# Fitting a nanobody to a transport-associated OB domain

An arginine sits on a helix of the target, its long, positively charged side chain surrounded by small alanines. Nearby loops and strands complete the site. The target is a transport-associated OB type 2 domain-containing protein from unclassified Gemmatimonadota, possibly just one domain of it.

Target sequence: MTHEQEEAFDLGDRVAVLNDGRLEQVGAADELYERPASLFVATFVGRANVVRGGGATARALGAHDGEVLVVRPERLRFADAGLPGTVRERRYTGAAAFYQVETERGERLEVLAGPEAARVGDRVYLEPAGVLTFPEERA

Starting nanobody: QVQLVESGGGLVQAGGSLRLSCAASGITFKKLIVAWYRQDPGKQRALVARIFSNGFGQYDDSVKGRFTISRDNAKNTVHLQMNSLKPEDTAVYYCNAFDQELGEDYWGQGTQVTVSS

Backbone model:
């Protein structure tokens, strides 16, 4: 399972996303990003942490059994409590940095935060500030 | 030793409001996910609303815009403000606390909400 026909077309102020030749969603870029109609659109239009239901990590981030959770890196926050993890990587991008946080179960989650928010090796807690959920499906 | 006690349930006419409260003893809500579930006769409990320690709230689609979950860490309580109530909201409502670090749940005994037409 490696390829689906995936296309996006710029229609002026609107974007159309296709999956296997079928229209998946049409909308402004911010609508597709903030309110994707499917998991396919959610992962197509931008960076996403994808966590499948049925485990403690999914529960801690707000998913139910039988769901797939998507949380954008900018919607996952370092906090004083929450899902524990360790910062394994930091990539500076100017005004911000992307952090790779490894959970105690070995999952990797990406966090976008201030460039000085954490250091590699730090023990941290993560909490969501927004999540998307979708039915669990196979391609 | 750990107790979650719900209050604020009762009988209300459709269109009315109720405020449910959950108070904890033997455990502190501050770092926990706290939620309200409902149970209809013969069914499993279903999530109504959930609040994370940072204040982020999630809601079942059927209650979005009508219900608001909030927390008061100083009083070790969580509330569910239920507005524009419908007969379909009639159920036993349970408080749940989930420890994200340990993966453990705690439950209250439930409070009845009845919405008459």
């Amino acid at each position: 399972m490696t390829h689906e026909q995936e296309e996006a077309f710029d229609l002026g102020d609107r974007v159309a996303v296709l999956n296997d030749g079928r229209l998946e969603q049409v909308g402004a870029a911010d609508e597709l990003y903030e309110r994707p109609a499917s998991l396919f659109v959610a992962t197509f239009v931008g960076r996403a942490n994808v966590v499948r239901g049925g485990g403690a990590t999914a529960r801690a981030l707000g998913a139910h059994d039988g769901e797939v959770l998507v949380v954008r890196p900018e919607r996952l926050r370092f906090a004083d409590a929450g899902l524990p993890g360790t910062v394994r990587e930091r990539r500076y991008t100017g005004a911000a940095a992307f952090y790779q946080v490894e959970t105690e179960r070995g999952e990797r989650l990406e966090v976008l935060a201030g460039p000085e928010a954490a250091r590699v090796g730090d023990r941290v807690y993560l909490e969501p500030a927004g999540v998307l959920t979708f039915p669990e499906e196979r391609a | 030793q750990v107790q979650l006690v719900e209050s604020g349930g009762g009988l209300v006419q459709a269109g009315g409001s109720l405020r449910l409260s959950c108070a904890a003893s033997g455990i502190t809500f501050k770092k926990l996910i706290v939620a309200w579930y409902r149970q209809d006769p013969g069914k499993q409990r279903a999530l109504v609303a959930r609040i994370f320690s940072n204040g982020f709230g999630q809601y079942d689609d059927s209650v979005k815009g009508r219900f608001t979950i909030s927390r008061d860490n100083a009083k070790n309580t969580v509330h569910l403000q239920m507005n524009s109530l419908k007969p379909e909201d009639t159920a036993v409502y349970y408080c749940n606390a989930f420890d994200q670090e340990l993966g453990e749940d705690y439950w209250g005994q439930g409070t009845q909400v009845t919405v008459s037409s």

Every structure and binding effect described here comes from computation, not measurement. Numbering runs sequentially along each chain rather than following an antibody scheme.

The arginine is target Arg59, met by Phe98 and Asp105 of the binder's CDR3 loop. In CDR2, Ser53 and Asn54 hydrogen-bond to target Glu127, while Phe52 and Phe56 rest against target Pro128. Each step starts from the best design so far and is compared with it.

## Step 1: Glu101Ile

What happens when a CDR3 glutamate becomes a branched hydrophobe? Glu101Ile underperforms the starting design in silico and is dropped. Glu101 only grazes target Pro84 and Tyr125, yet the variant cannot be placed reliably on the target. Such faint contacts do not explain the loss.

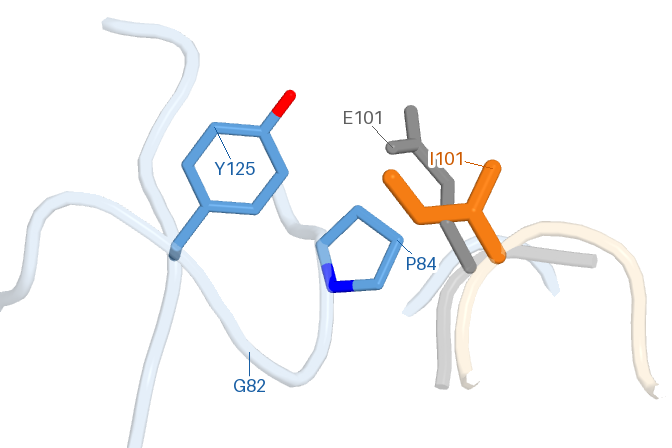
Glu101Ile, with the old side chain in gray, the new one in orange, and target Gly82, Pro84 and Tyr125 in blue. Dashes in these pictures mark polar contacts in a single prediction; the text follows the consensus of the predictions, so the two can differ.

## Step 2: Ile33Tyr + Ser53Arg

How do larger side chains in CDR1 and CDR2 fare? Ile33Tyr + Ser53Arg underperforms by a wide margin in silico, so the starting design stays. Ile33 lies against target Ala60, and Ser53 hydrogen-bonds to target Glu127 through both backbone and side chain. The variant has no dependable pose. Either bulky replacement might crowd these close contacts.

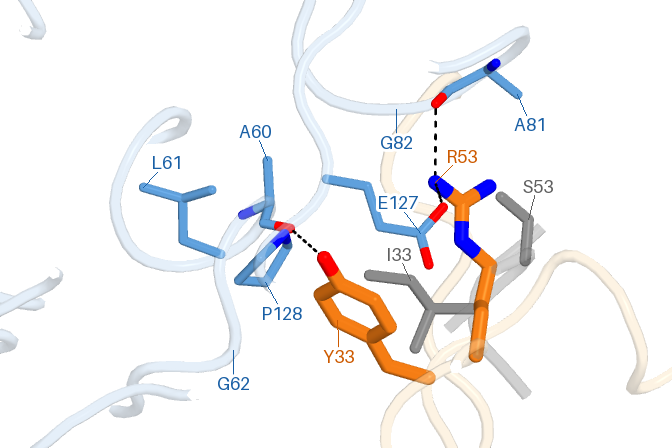
Ile33Tyr + Ser53Arg, with target residues including Ala60, Glu127 and Pro128.

## Step 3: Gln100Ala

What does trimming a CDR3 glutamine to a methyl group do? Gln100Ala far outperforms the starting design in silico and is carried forward. Alanine touches target Ala60 and Gly82 just as glutamine does, and binder Phe98 now reaches Ala60 too. A small side chain may let the loop settle against this surface without burying a polar amide.

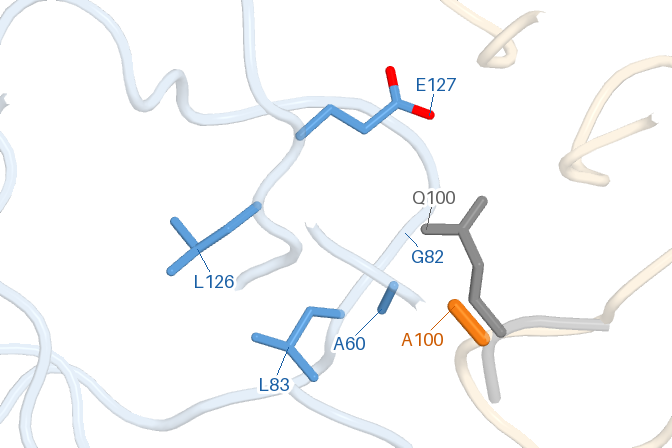
Gln100Ala beside target Ala60, Gly82 and Leu83.

## Step 4: Lys31Tyr + Phe56Val + Phe98Gln + Glu101Val

What if all three CDRs change together? This combination heavily underperforms the best design so far in silico and is discarded. Beforehand, Lys31 touches target Ala81, Phe56 covers target Pro128 to Gly130, Phe98 meets target Arg59 and Ala60, and Glu101 hydrogen-bonds to target Tyr125. Afterward, no trustworthy complex emerges. Lost aromatic packing is a plausible cause, though no substitution is isolated.

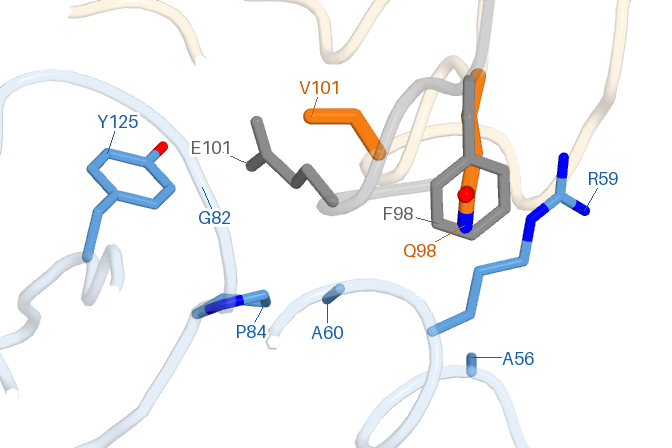
Glu101Val and Phe98Gln laid onto the earlier design's pose, near target Arg59, Ala60, Pro84 and Tyr125.

## Step 5: Phe98Asp + Glu101Asn

How does CDR3 respond to two short polar residues? In silico, Phe98Asp + Glu101Asn greatly underperforms and is set aside. It removes the ring lying on target Arg59 and Ala60 and alters the partner of target Tyr125, leaving the pose uncertain. An aspartate near an arginine looks attractive, but charge may be a poor replacement for a broad packing surface.

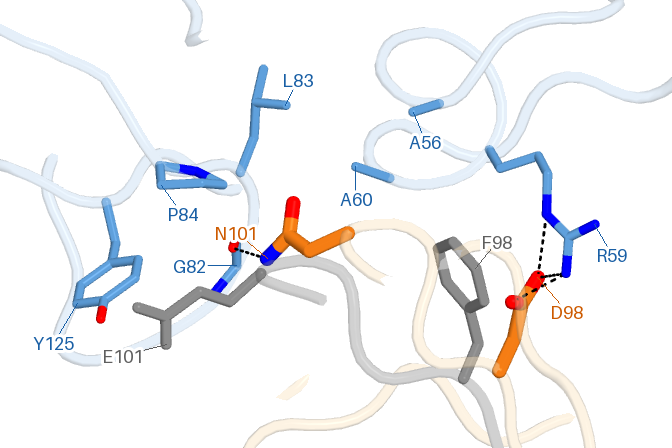
Phe98Asp + Glu101Asn with target Arg59, Ala60, Pro84 and Tyr125.

## Step 6: Glu101Ala

What if position 101 is simply shortened? Glu101Ala roughly matches the best design so far in silico and is not adopted. The hydrogen bond and packing with target Tyr125 give way to light contact with target Gly82 and Pro84, while binder Phe52 picks up target Gly62. That hydrogen bond seems to add little, perhaps because water serves the glutamate equally well.

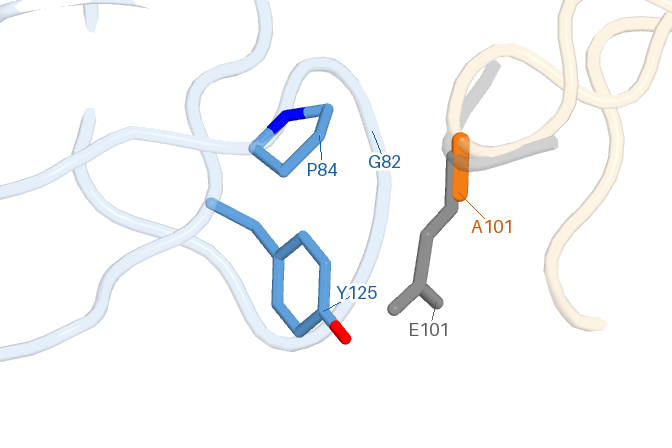
Glu101Ala near target Gly82, Pro84 and Tyr125.

## Step 7: Asn54Arg

What does a positive charge do in the middle of CDR2? Asn54Arg comes out about level in silico, so asparagine stays. Arginine keeps the packing and backbone hydrogen bond with target Glu127 and reaches target Ala79. However, it loses the bond to the backbone of target Pro128 and approaches the similarly charged target Arg77. These effects may cancel.

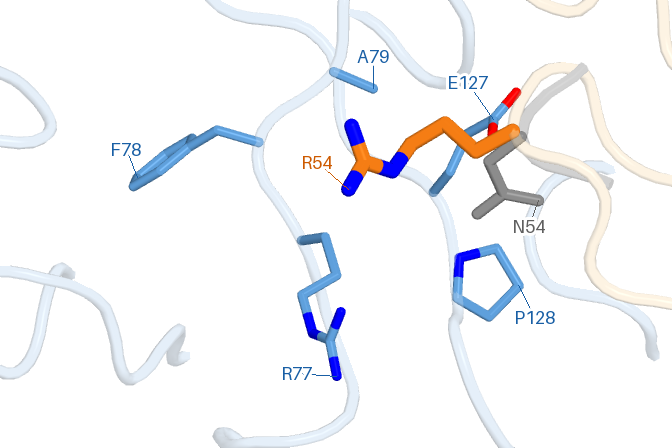
Asn54Arg among target Arg77, Ala79, Glu127 and Pro128.

## Step 8: Val34Leu + Phe52Trp

What comes of enlarging hydrophobic residues in CDR1 and CDR2? Val34Leu + Phe52Trp outperforms the best design so far in silico, and both substitutions are kept. Phe52 contacts target Leu61 and Pro128. Tryptophan extends this to target Ala60, Gly62 and Glu127, and its ring NH can account for a new hydrogen bond to the Ala60 backbone.

Elsewhere, Phe56 gains target Val131, while Arg50 loses its packing with target Gly62 and Ala100 with target Ala60. Position 34 has no lasting target contact in either form. Tryptophan is therefore the likelier contributor, but leucine could help from within the nanobody.

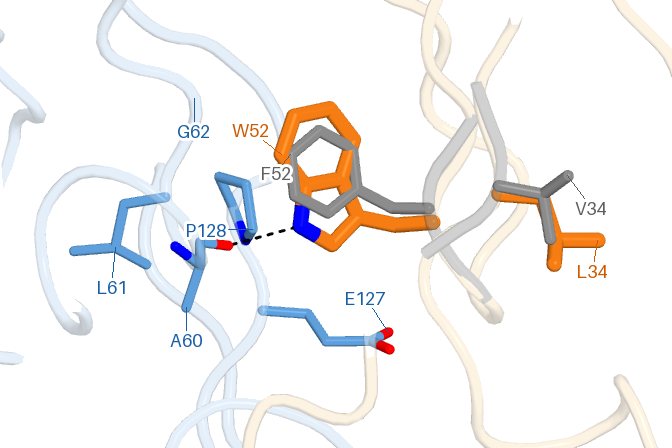
Val34Leu + Phe52Trp with target Ala60, Leu61, Gly62, Glu127 and Pro128.

## Step 9: Glu101Ala

How does alanine at 101 behave in this new background? Glu101Ala again makes little difference in silico, and glutamate remains. Alanine keeps contact with target Pro84 but gives up the packing and hydrogen bond with target Tyr125, which supports the idea that these are dispensable.

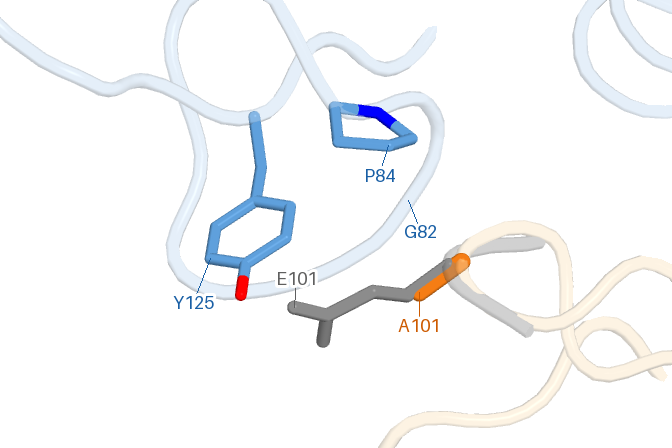
Glu101Ala alongside target Gly82, Pro84 and Tyr125.

## Step 10: Arg50Asp + Ser53Gly + Phe56Leu + Gln58Asn

What if four CDR2 side chains shrink, one reversing its charge? The variant underperforms sharply in silico and is rejected. Arg50 sits close to target Arg59, so an aspartate could in principle relieve repulsion. But the other substitutions remove the hydroxyl that bonds to target Glu127, replace the ring spanning target Pro128 to Val131, and shorten the glutamine that reaches the target Gly62 backbone. With no reliable pose, their effects cannot be separated.

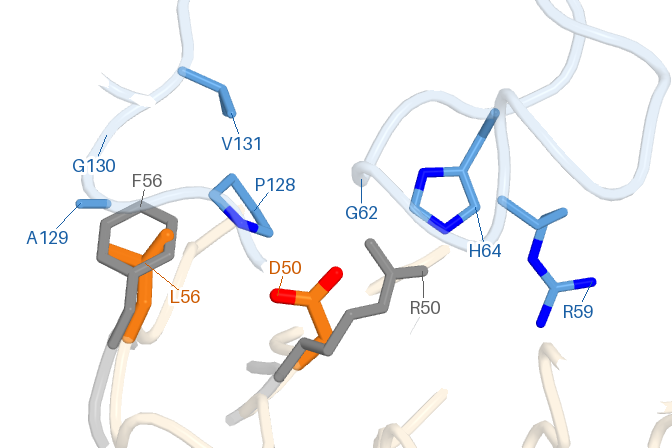
Phe56Leu and Arg50Asp with target Arg59, Gly62, His64 and Pro128 to Val131.

## Step 11: Ser53Gly + Asn54Ile + Phe56Leu + Phe98Leu

How do glycine and aliphatic residues compare with polar and aromatic ones? Together they far underperform in silico, and the set is dropped. Ser53 and Asn54 hold target Glu127, while Phe56 covers the target's Pro128 stretch and Phe98 its Arg59 and Ala60. The variant's placement is unresolved. Leucine is hydrophobic but lacks a flat face, which may matter here, as may the missing serine hydroxyl.

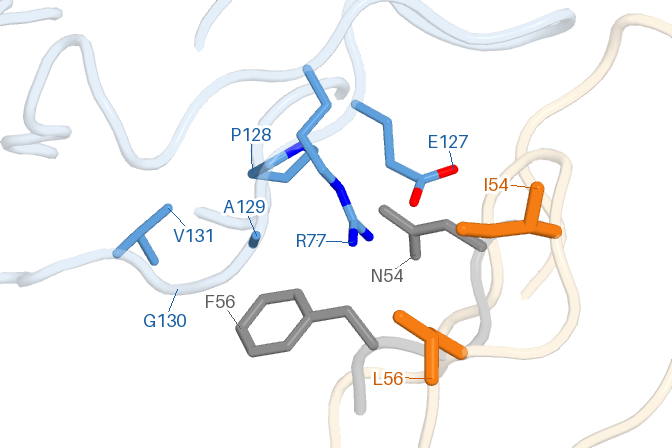
Asn54Ile and Phe56Leu beside target Arg77 and Glu127 to Val131.

## Step 12: Lys31Asn + Ile33Leu + Glu101Ala + Asp105Glu

What do paired changes in CDR1 and CDR3 bring? This set underperforms in silico and is not kept. Asn31 still touches target Ala81, and Glu105 preserves the salt bridge to target Arg59. Leu33 only brushes target Arg59 and Ala60, Ala101 loosens contact with target Pro84 and Tyr125, and Arg50 regains target Gly62. Since Glu101Ala alone is neutral, suspicion falls on the other three.

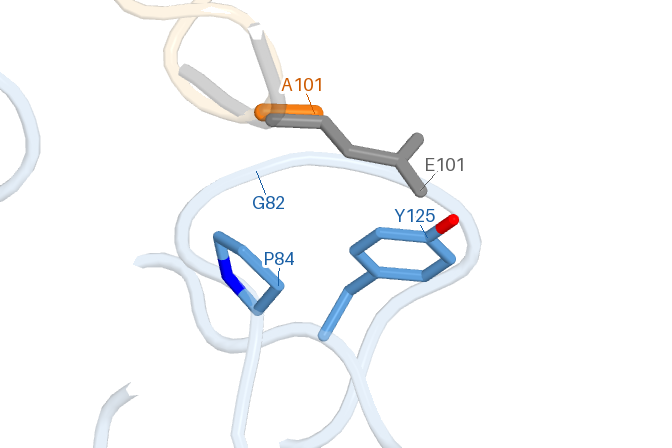
Glu101Ala with target Gly82, Pro84 and Tyr125.

## Step 13: Lys31Asn + Ile33Leu + Ala100Pro + Asp105Glu

What if those three accompany a proline at 100? The design underperforms in silico and is also left behind. The four positions keep their respective target partners, Ala81, Ala60, Gly82 and Arg59, and Arg50 again meets target Gly62. The contacts do not explain the decline, although the overlap with step 12 suggests a cost among the shared substitutions.

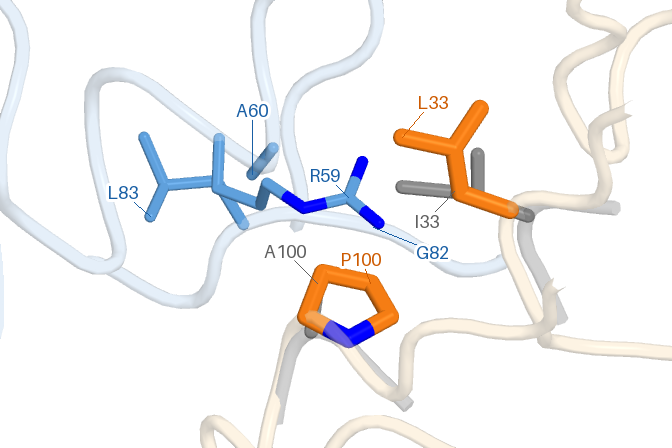
Ala100Pro and Ile33Leu near target Arg59, Ala60, Gly82 and Leu83.

## Step 14: Ile33Leu + Ser53Asp + Phe98Met + Ala100Arg

How does the interface take two new charges and two hydrophobic swaps? In silico the variant underperforms severely, and it is discarded. It has no convincing pose, so only the old contacts offer clues. Aspartate at 53 would face the negative target Glu127, and arginine would need room where Ala100 meets target Gly82. The packing of Ile33 and Phe98 against the target helix may suffer as well.

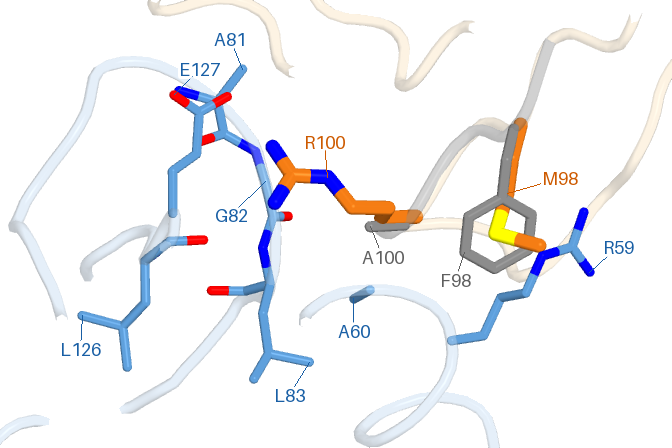
Phe98Met and Ala100Arg laid onto the earlier design's pose, with target Arg59, Ala60, Gly82 and Leu83.

## Step 15: Ile33Leu + Asn54Ile + Glu101Ala + Gly103Glu

What if CDR3's glutamate moves two places while CDR1 and CDR2 also change? The combination outperforms the best design so far in silico, and all four substitutions are carried forward. Gly103 has no stable target contact, whereas Glu103 lies against target Ala56 and forms a salt bridge with target Arg105. Ile54 loses the hydrogen bond to target Pro128 but keeps its packing and backbone bond with Glu127, and adds packing with target Arg77 and Ala129.

Leu33 leaves target Ala60 and just skims Arg59, and Ala101 retains only target Pro84. Phe98 also loses Ala60, while Arg50 gains target Gly62 and a bond to the target Ala63 backbone. The new contacts at 103 and 54 plausibly drive the gain, but neither substitution is tested alone.

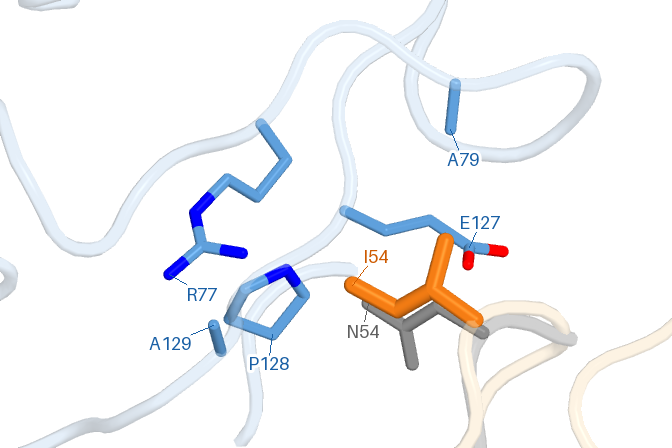
Asn54Ile among target Arg77, Ala79, Glu127, Pro128 and Ala129.

## Step 16: Ser53Asn + Phe56Tyr + Ala101Asp + Asp105Thr

What follows from rearranging polar groups in CDR2 and CDR3? This variant underperforms in silico and is not adopted. Tyr56 adds a hydrogen bond to the target Val131 backbone. Asp101 trades target Pro84 for a bond to Tyr125 and a salt bridge with Arg123, though it nears target Glu104. Phe98 recovers target Ala60, and Arg50 loses both its closeness to target Arg59 and its bond to Ala63.

Meanwhile, Asn53 keeps only the backbone bond to target Glu127, and Thr105 gives up the Arg59 salt bridge. These losses may outweigh the additions.

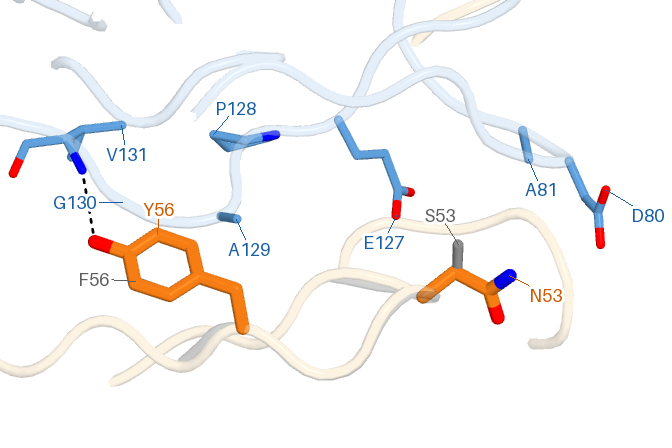
Phe56Tyr and Ser53Asn with target Asp80, Ala81 and Glu127 to Val131.

## The resulting design and what the target wants

The best design overall comes from step 15 and far outperforms the start in silico, with a confidently predicted interface. It carries Ile33Leu + Val34Leu + Phe52Trp + Asn54Ile + Gln100Ala + Glu101Ala + Gly103Glu.

Final sequence: QVQLVESGGGLVQAGGSLRLSCAASGITFKKLLLAWYRQDPGKQRALVARIWSIGFGQYDDSVKGRFTISRDNAKNTVHLQMNSLKPEDTAVYYCNAFDAALEEDYWGQGTQVTVSS

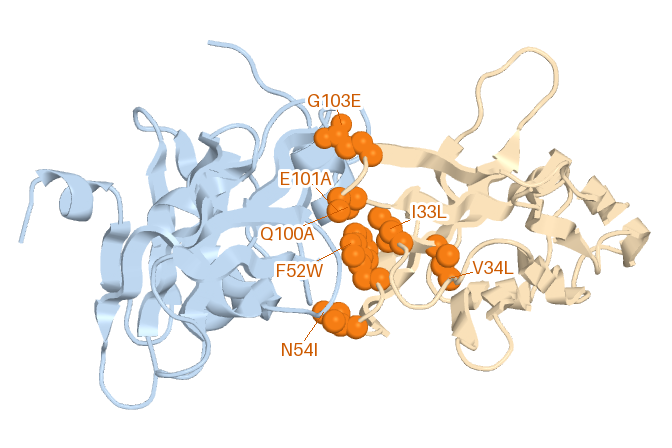
The whole final complex, with the target in pale blue, the binder in pale orange and side chains that differ from the start as orange spheres.

In CDR2, the predictions favor tryptophan at 52, bridging the target helix and Pro128, serine at 53 against target Glu127, and an aromatic ring at 56 over target Pro128 to Val131. Position 54 is more permissive, probably because its bond to Glu127 uses the backbone. Arg50 and Gln58 hold the target backbone around Gly62.

In CDR3, they favor alanine at 100, the clearest single gain, together with Phe98 and Asp105 around target Arg59 and a glutamate at 103 within reach of target Arg105. Position 101 accepts glutamate or alanine.

The predictions disfavor isoleucine at 101 and every tested combination that replaces Lys31, Ser53, Phe56, Phe98 or Asp105, although none of these five is changed alone. Overall, they favor flat rings against the target's small residues, little bulk next to its Gly82, and acidic side chains facing its Arg59 and Arg105.